Engineer: The target is thymidylate synthase, possibly just one domain of it: MERKYELSTGILECYPLYAIFHFNAPFYDRDEAKEFVQTIDTHYKNRKCVVISNREMAKNVNPEVYNSVKSKCVIGIAIVSNSEIVKKEAYNEQGLFEGAFSYFGTIEEAEDWAKTVISDY

The starting design is an antibody Fv: VH: QVHLQQSGAELMKPGASVKISCKATGYTLTAFSLEWVKQRPGHGLEWLGEIMPSVGFAHYNEKFKGKATFTTDTSSNTAYMQLSSLTSEDSAVYYCSRKLLAFRKNYWGQGTSVTVSS VL: DIVMTQATPSIPVTPGESVSISCRSNKSLDDSDVPSFLYWFLQRPGQSPRLLIFRTSNRASGVPDRFSGSGSGTAFTLRISRVEAADVGIYFCLQRVGFSRTFGAGTKLELK

Predicted complex (target, then binder):
Amino acid sequence: MERKYELSTGILECYPLYAIFHFNAPFYDRDEAKEFVQTIDTHYKNRKCVVISNREMAKNVNPEVYNSVKSKCVIGIAIVSNSEIVKKEAYNEQGLFEGAFSYFGTIEEAEDWAKTVISDY
Amino acid sequence: QVHLQQSGAELMKPGASVKISCKATGYTLTAFSLEWVKQRPGHGLEWLGEIMPSVGFAHYNEKFKGKATFTTDTSSNTAYMQLSSLTSEDSAVYYCSRKLLAFRKNYWGQGTSVTVSS
Amino acid sequence: DIVMTQATPSIPVTPGESVSISCRSNKSLDDSDVPSFLYWFLQRPGQSPRLLIFRTSNRASGVPDRFSGSGSGTAFTLRISRVEAADVGIYFCLQRVGFSRTFGAGTKLELK
């Protein structure tokens, strides 16, 4: 782990190839996404990364943020959850994100996937 | 080396169904979403929809909902598209493509020609 | 619905010339903080489409710098400097705003 950041919406743990975001907030909209992207882009600079979003019952993520707030570093997003509700929400987000997008039951699966995505870049 | 190999040309009668395959090599199918595109002479390119193979969920262009059905077989690393109730308007070349991404790399299958004759 | 229009169906060119291909939308493709979701593809005869430009102005992997994209709002341009014989084919624009995905009808580049 290179660094940990405390954001208004949760805890971001940055690793060399990916960051794990432990989402813990009532909502995630444009201002929250700007905070997130500014943190990611500042940390990774010219590097590329995958974001692993750890979500249990995340109900208030506005998927339109993918159209309005973009990172220069993030090339993939993995949603980690064991909730069928979050799984359906993740699929709707997938259509709006310009990058690799997938859903997993465990962080370990998402980490393995992140390495594949970075390797393909 | 990433490659998408599609099944061969199909000559079909109106009212039939056809299933087109798209086999991925050089990467694991579940790592990326797959899109399907239709091309008719004079009509350009039309996006049919996409599937997320890791969970099997598909988004369809509303115009093709009920016409096209996407599935995957992860054990054979192959995606499928089925077209139902074929008409002459379904005569086209159909492409699978690994989802258009900000990766600067974009992979397309070679296309599958479907001809629907009376 | 977002409709993409390529008003010129065919452009005859001589190798070495520069050419511009236009694409227009009926609705703005811009967001205030994000480059437009406008893409350019080339389809050579008998081949699958190939990505040239993503997000209006970014060249895809392996695309020479004589290809450039520009534009904003509803008007977009692909410029090809020093056209080569290998550039012959049909050029399509694509928008990818939200869940919407629509192509222009194409502009064919032909040798004179």

How does it sit on the target?

Analyst: It has no reliable placement. All structures and outcomes here are computed, not measured. H: and L: mark the binder's heavy and light chains, each numbered sequentially, and residues without a prefix belong to the target. Each step is compared with the reference, the best design so far.

Engineer: What does H:S54E do in CDR-H2?

Analyst: The calculation disfavors it, so the starting design remains the reference. A small polar side chain becomes longer and negatively charged, but neither version settles into a dependable pose, so there are no contacts to explain the result.

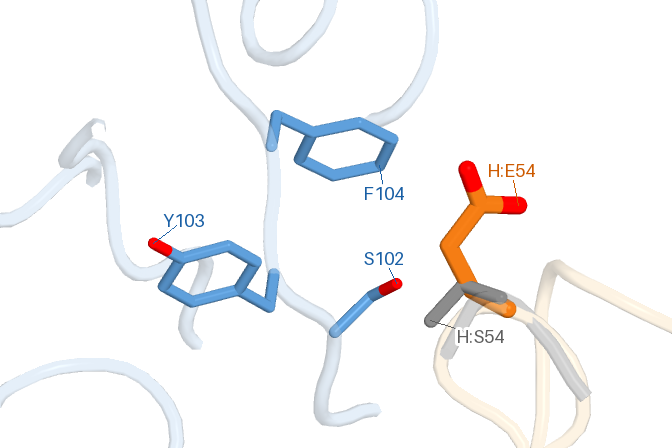
H:S54E near target Ser102, Tyr103 and Phe104, with the old side chain gray, the new one orange and target residues blue. Dashes in these pictures mark polar contacts in a single prediction; a bond that most other predictions lack is treated as absent in the text.

Engineer: And H:A31Y in CDR-H1?

Analyst: The modelled interface improves greatly, and this becomes the reference. The binder now has a defined pose. H:Tyr31 lies against Phe104 on a strand and Trp113 and Thr116 on a helix, while its backbone hydrogen-bonds to Trp113. A broad aromatic ring can cover this largely nonpolar patch as alanine's methyl cannot, which probably anchors the pose.

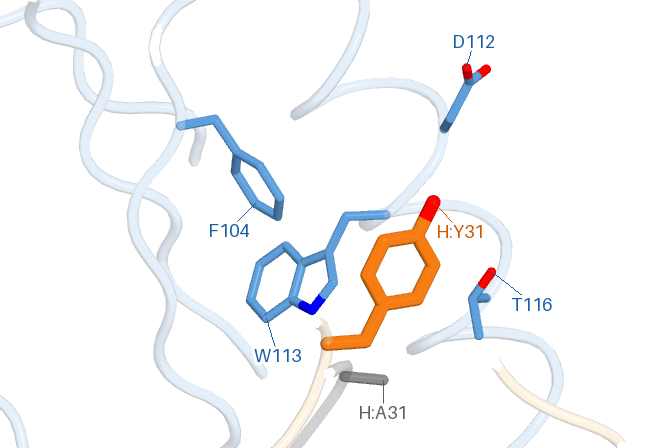
H:A31Y with target Phe104, Asp112, Trp113 and Thr116.

Engineer: How does H:L101F fare in CDR-H3?

Analyst: The modelled interface deteriorates, and leucine stays. H:Leu101 rests on Ala100, and phenylalanine extends that contact to Gly99. Elsewhere, H:Glu50 gains a hydrogen bond to Gln94, H:Phe57 reaches Lys87 and H:Ala102 meets Glu98, while L:Asp33 loses a backbone hydrogen bond to Asn67. These changes do not clearly account for the decline.

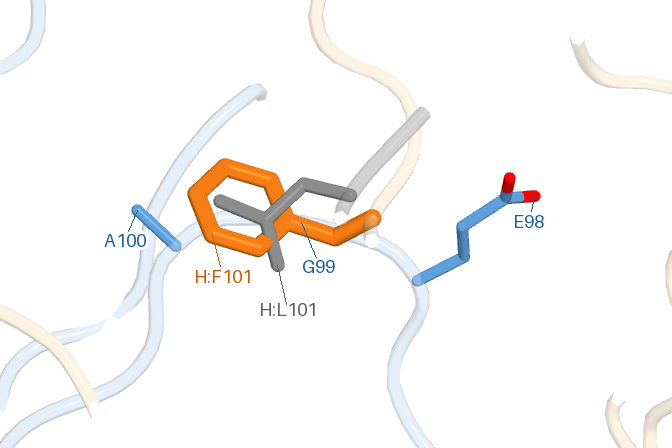
H:L101F with target Glu98, Gly99 and Ala100.

Engineer: What about H:F57I with H:K99R?

Analyst: The pair is favored and carried forward. In CDR-H2, H:Phe57 touches Lys88 and Tyr91, whereas isoleucine keeps only Tyr91. In CDR-H3, H:Lys99 hydrogen-bonds to Gln94, and arginine both bonds to that residue's backbone and lies against it. L:Phe99 also gains contact with Tyr91 and Asn92, though H:Ala58 loses its backbone bond to Tyr91. The pair may seat the binder better along this helix, but neither substitution can be credited alone.

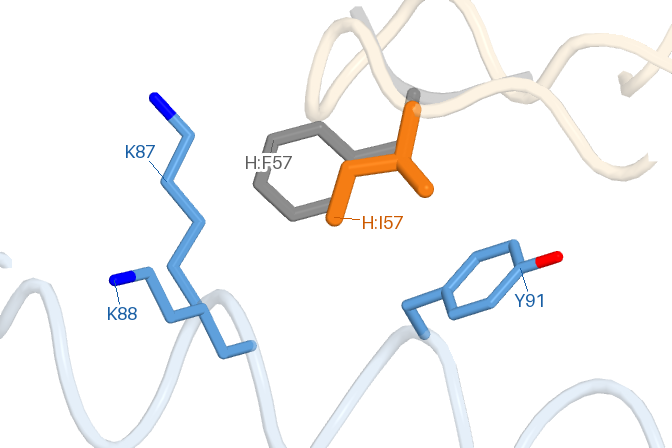
H:F57I with target Lys87, Lys88 and Tyr91.

Engineer: What comes of L:F99L in CDR-L3?

Analyst: It is disfavored, and the reference stands. The phenylalanine spans Tyr91, Asn92 and Gly95, while leucine reaches only Gly95. New hydrogen bonds from H:Arg99 and H:Lys105 to the backbones of Phe97 and Asp120, respectively, apparently do not make up for that. Leucine seems to cover less of the helix without offering a polar group in exchange.

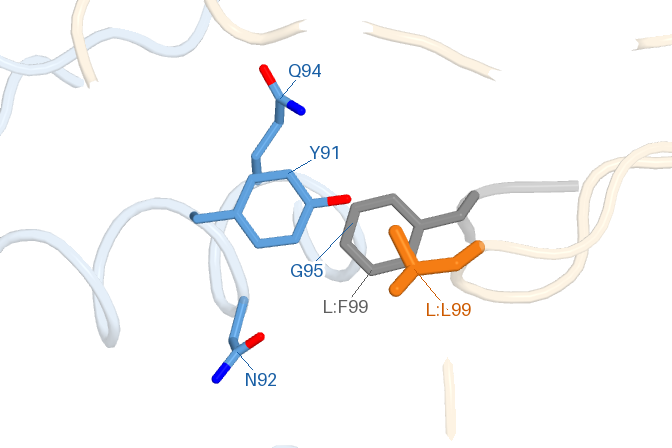
L:F99L with target Tyr91, Asn92, Gln94 and Gly95.

Engineer: Suppose H:Y31S comes with L:P35D.

Analyst: The modelled interface deteriorates sharply, so both are dropped. H:Ser31 keeps the backbone bond and contact with Trp113 but gives up Phe104 and Thr116. In CDR-L1, L:Pro35 nestles against Asn67 and Leu96, whereas aspartate finds no lasting partner.

The pose shifts. H:Ala58 and H:His59 engage Tyr91, and L:Asp33 forms a salt bridge with Arg30, but H:Met52 leaves Tyr91, L:Val34 leaves Leu96 and L:Phe37 leaves Glu98. Losing nonpolar contact on both chains is a plausible cause.

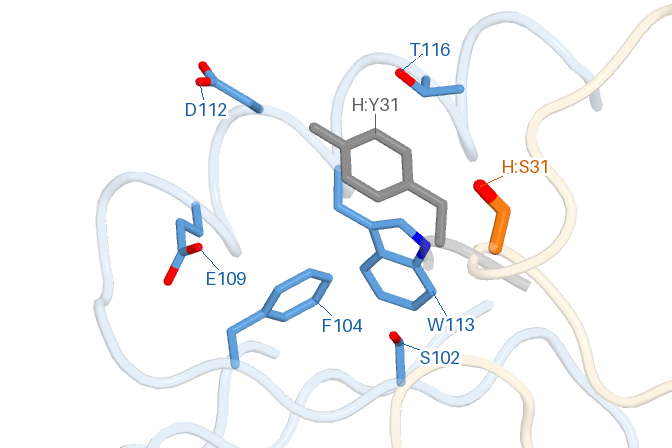
H:Y31S with target Ser102, Phe104, Glu109, Asp112, Trp113 and Thr116.

Engineer: Take H:Y31R, H:S33I, H:M52L and H:R104Q together.

Analyst: The calculation strongly disfavors the set, and none is kept. H:Arg31 still meets Phe104 and Trp113, with backbone bonds to Ser102 and Trp113, but misses Thr116. H:Ile33 touches Gln94 without the hydroxyl that lets serine bond to it. H:Leu52 exchanges methionine's contacts with Tyr91, Gln94 and Ser102 for Phe101. H:Gln104 sits against Tyr121, which arginine only grazes.

There are gains elsewhere, including H:Phe32 on Trp113, but H:Ser54 loses its bond to Ser102 and H:Arg99 no longer lies against Gln94. The weakened hold around Gln94 may matter, though no single substitution is isolated.

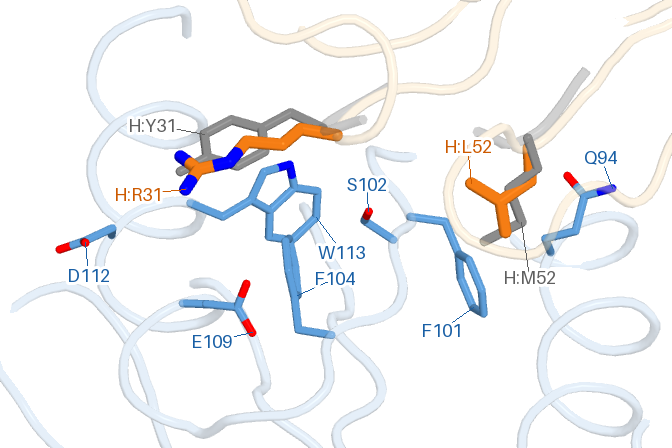
H:Y31R and H:M52L with target Gln94, Phe101, Ser102, Phe104, Glu109, Asp112 and Trp113.

Engineer: What happens with H:Y31I, H:M52L, H:R98H and L:F37Q?

Analyst: They are heavily disfavored, and the reference is unchanged. The binder can no longer be placed with confidence. Besides replacing the tyrosine ring and the flexible methionine, the set removes H:Arg98, which forms a salt bridge with Asp120, and L:Phe37, which leans on Glu98. Histidine is shorter than arginine and usually neutral, so it is a poor stand-in for that bridge, but any of these changes could contribute.

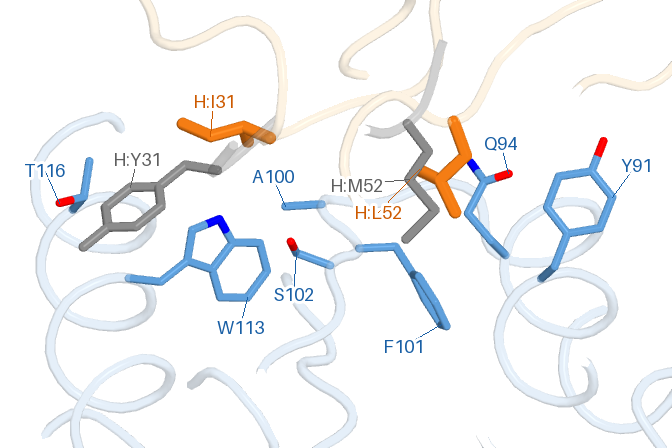
H:Y31I and H:M52L with target Tyr91, Gln94, Ala100, Phe101, Ser102, Trp113 and Thr116.

Engineer: And H:L101F on the present reference, which includes H:Ile57 and H:Arg99?

Analyst: The modelled interface deteriorates again, and leucine is retained. As before, the ring adds Gly99 to the existing contact with Ala100. Touching more of the target does not guarantee a better prediction, and the contacts leave this result unexplained.

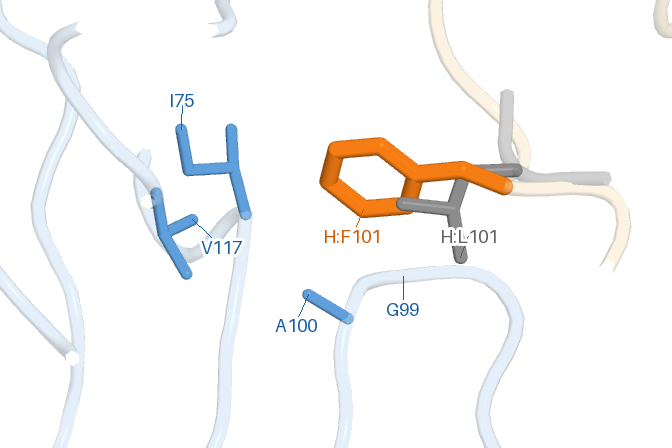
H:L101F with target Ile75, Gly99, Ala100 and Val117.

Engineer: What does H:F32V do in CDR-H1?

Analyst: It is strongly disfavored and set aside. H:Phe32 rests against Val117, on the helix that H:Tyr31 also touches, and with valine the pose becomes uncertain. This is a lone substitution, so the position itself matters. The short, branched side chain may fail to reach the helix or to support the loop's shape.

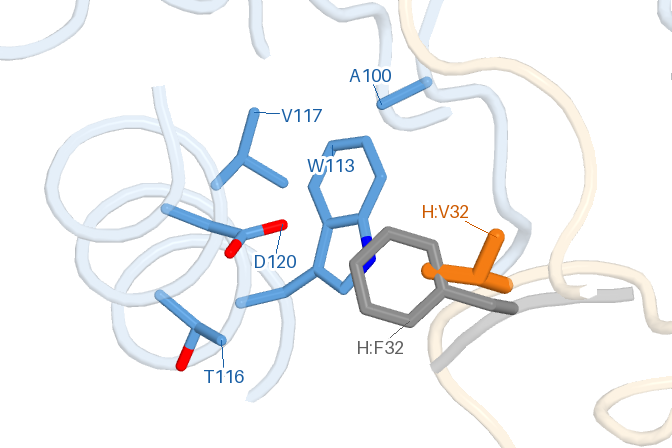
H:F32V with target Ala100, Trp113, Thr116, Val117 and Asp120.

Engineer: How about H:A58D with L:R96L?

Analyst: The calculation disfavors them by a wide margin, and neither is adopted. In the reference, H:Ala58 only brushes Tyr91, and L:Arg96 is in slight contact with Phe97 and Glu98. The variant has no dependable pose. Such light contacts explain little, although adding a negative charge and removing a positive one may be unhelpful against an acidic target.

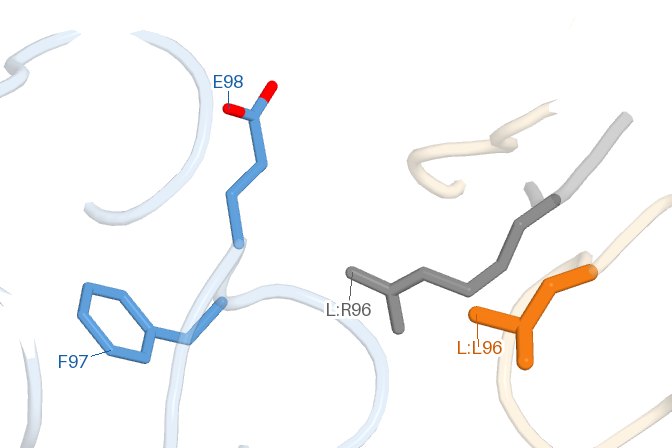
L:R96L with target Phe97 and Glu98.

Engineer: What is the effect of H:R99L with L:V34S?

Analyst: The modelled interface deteriorates markedly, so the reference holds. Leucine cannot reproduce the hydrogen bond from H:Arg99 to the Gln94 backbone and makes no stable contact. L:Val34 lies against Leu96, while serine merely skims Lys70.

L:Asp31 gains a salt bridge with Lys70, H:His59 meets Tyr91 and H:Ala102 meets Glu98. However, H:Met52, H:Leu101 and L:Pro35 come away from Tyr91, Ala100 and Asn67, respectively. Each substitution seems to remove the chemistry suited to its partner, polar in one case and hydrophobic in the other.

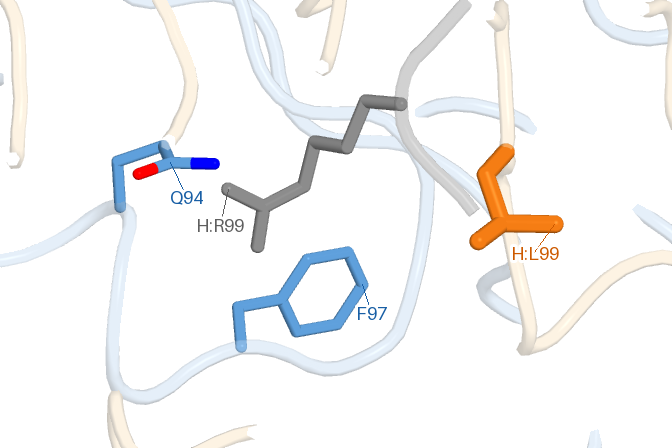
H:R99L with target Gln94 and Phe97.

Engineer: And H:F32W with H:S33H?

Analyst: This pair is strongly disfavored and is not carried forward. The reference has H:Phe32 against Val117 and H:Ser33 bonded to Gln94, but the variant cannot be positioned reliably. Enlarging two neighboring side chains may crowd the loop, though either could be responsible.

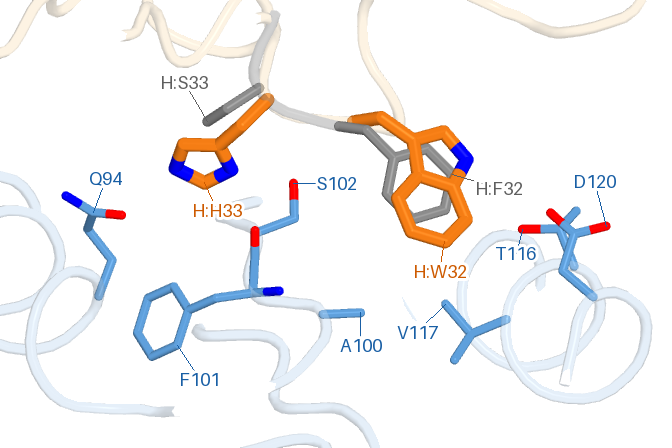
H:F32W and H:S33H with target Gln94, Ala100, Phe101, Ser102, Thr116, Val117 and Asp120.

Engineer: What do H:F103L and H:R104V do in CDR-H3?

Analyst: The modelled interface deteriorates substantially, and both are discarded. H:Phe103 occupies a hydrophobic patch formed by Ile75, Ala100, Val117 and Tyr121, of which leucine reaches only Ile75 and Tyr121. H:Val104 touches Asp120 in place of arginine's faint contact with Tyr121. H:Lys105 adds a backbone bond with Asp120, and L:Tyr39 and L:Arg55 engage Glu98. The underfilled patch is a likely cost, although the valine may share the blame.

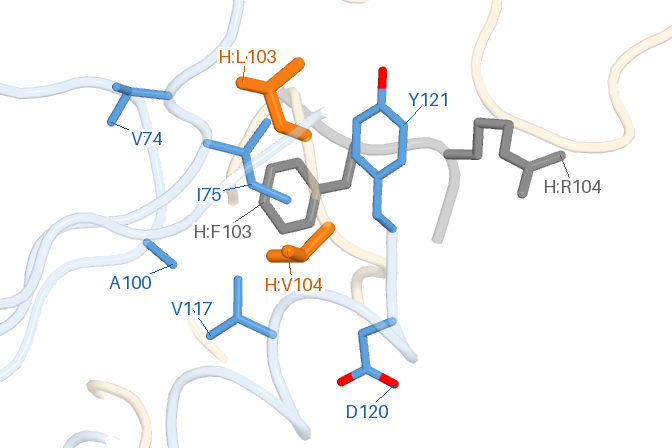
H:F103L and H:R104V with target Val74, Ile75, Ala100, Val117, Asp120 and Tyr121.

Engineer: Consider H:L101F, H:A102S, H:R104K and L:F99N together.

Analyst: The modelled interface improves, and the whole set enters the reference. L:Asn99 replaces phenylalanine's nonpolar contacts along the helix with hydrogen bonds to Gln94 and the backbones of Tyr91 and Gly95, while still touching Tyr91. Its amide can both donate and accept such bonds, which leucine at this position cannot.

H:Phe101 again covers Gly99 and Ala100, H:Ser102 sits closer to Glu98 than alanine does, and H:Lys104 has no persistent contact. H:Glu50 now touches and bonds to Tyr91, and H:Met52 reaches Ala90. The polar network is an attractive explanation, but it is not tested separately. H:L101F is disfavored alone, so it may be either helped or simply outweighed by its companions.

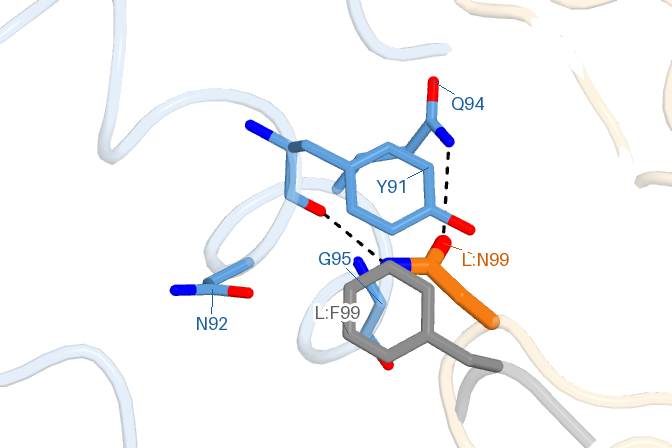
L:F99N with target Tyr91, Asn92, Gln94 and Gly95.

Engineer: What about H:F32L with H:F101R?

Analyst: They are strongly disfavored, leaving the reference as it is. H:Phe32 lies against Thr116 and Val117, and H:Phe101 against Gly99 and Ala100. With both rings replaced, the pose is no longer trustworthy. That fits the sensitivity of position H:32, but a charged arginine against small nonpolar residues could also hurt.

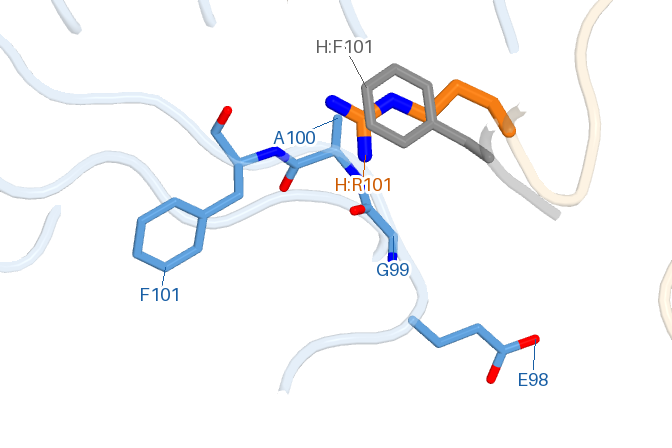
H:F101R, with the variant laid onto the earlier design's pose, beside target Glu98, Gly99, Ala100 and Phe101.

Engineer: Which design is best overall?

Analyst: The one carrying H:A31Y, H:F57I, H:K99R, H:L101F, H:A102S, H:R104K and L:F99N. The calculation strongly favors it over the start and models its interface with confidence. Its sequence is: VH: QVHLQQSGAELMKPGASVKISCKATGYTLTYFSLEWVKQRPGHGLEWLGEIMPSVGIAHYNEKFKGKATFTTDTSSNTAYMQLSSLTSEDSAVYYCSRRLFSFKKNYWGQGTSVTVSS VL: DIVMTQATPSIPVTPGESVSISCRSNKSLDDSDVPSFLYWFLQRPGQSPRLLIFRTSNRASGVPDRFSGSGSGTAFTLRISRVEAADVGIYFCLQRVGNSRTFGAGTKLELK

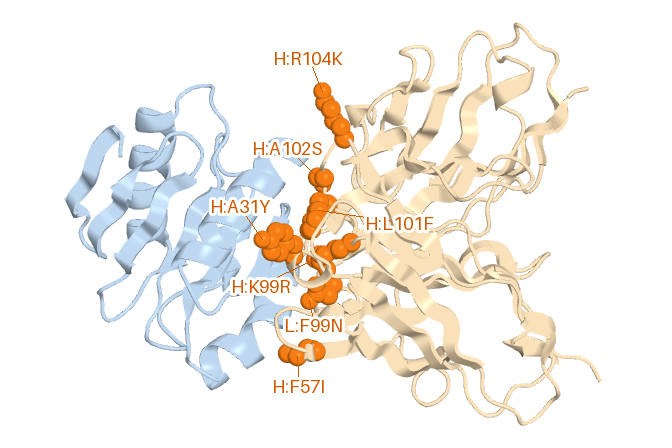
The whole final complex, with the target pale blue, the binder pale orange and side chains that differ from the start as orange spheres.

Engineer: So what does this target want from a binder?

Analyst: The predictions favor aromatic side chains on its hydrophobic surface. H:Tyr31 covers Phe104, Trp113 and Thr116, and in the final model also hydrogen-bonds to Asp112. H:Phe32 sits against Thr116 and Val117, and H:Phe103 fills the patch around Ile75 and Ala100. The evidence is most direct for H:31 and H:32, where single substitutions have large effects.

Along the helix bearing Tyr91 and Gln94, they favor a mixture: hydrogen bonds from H:Ser33, H:Glu50 and L:Asn99, with close contact from H:Met52, H:Ile57 and H:Arg99. L:Val34 and L:Pro35 supply nonpolar cover for Leu96, and salt bridges link H:Arg98 to Asp120 and L:Arg55 to Glu98. Most of these preferences are inferred from contacts and grouped substitutions.

The predictions argue against shrinking the aromatic anchors, enlarging H:32 and H:33 together, or replacing the polar partners of Gln94 with purely hydrophobic side chains. They also show that an added contact need not mean a better design.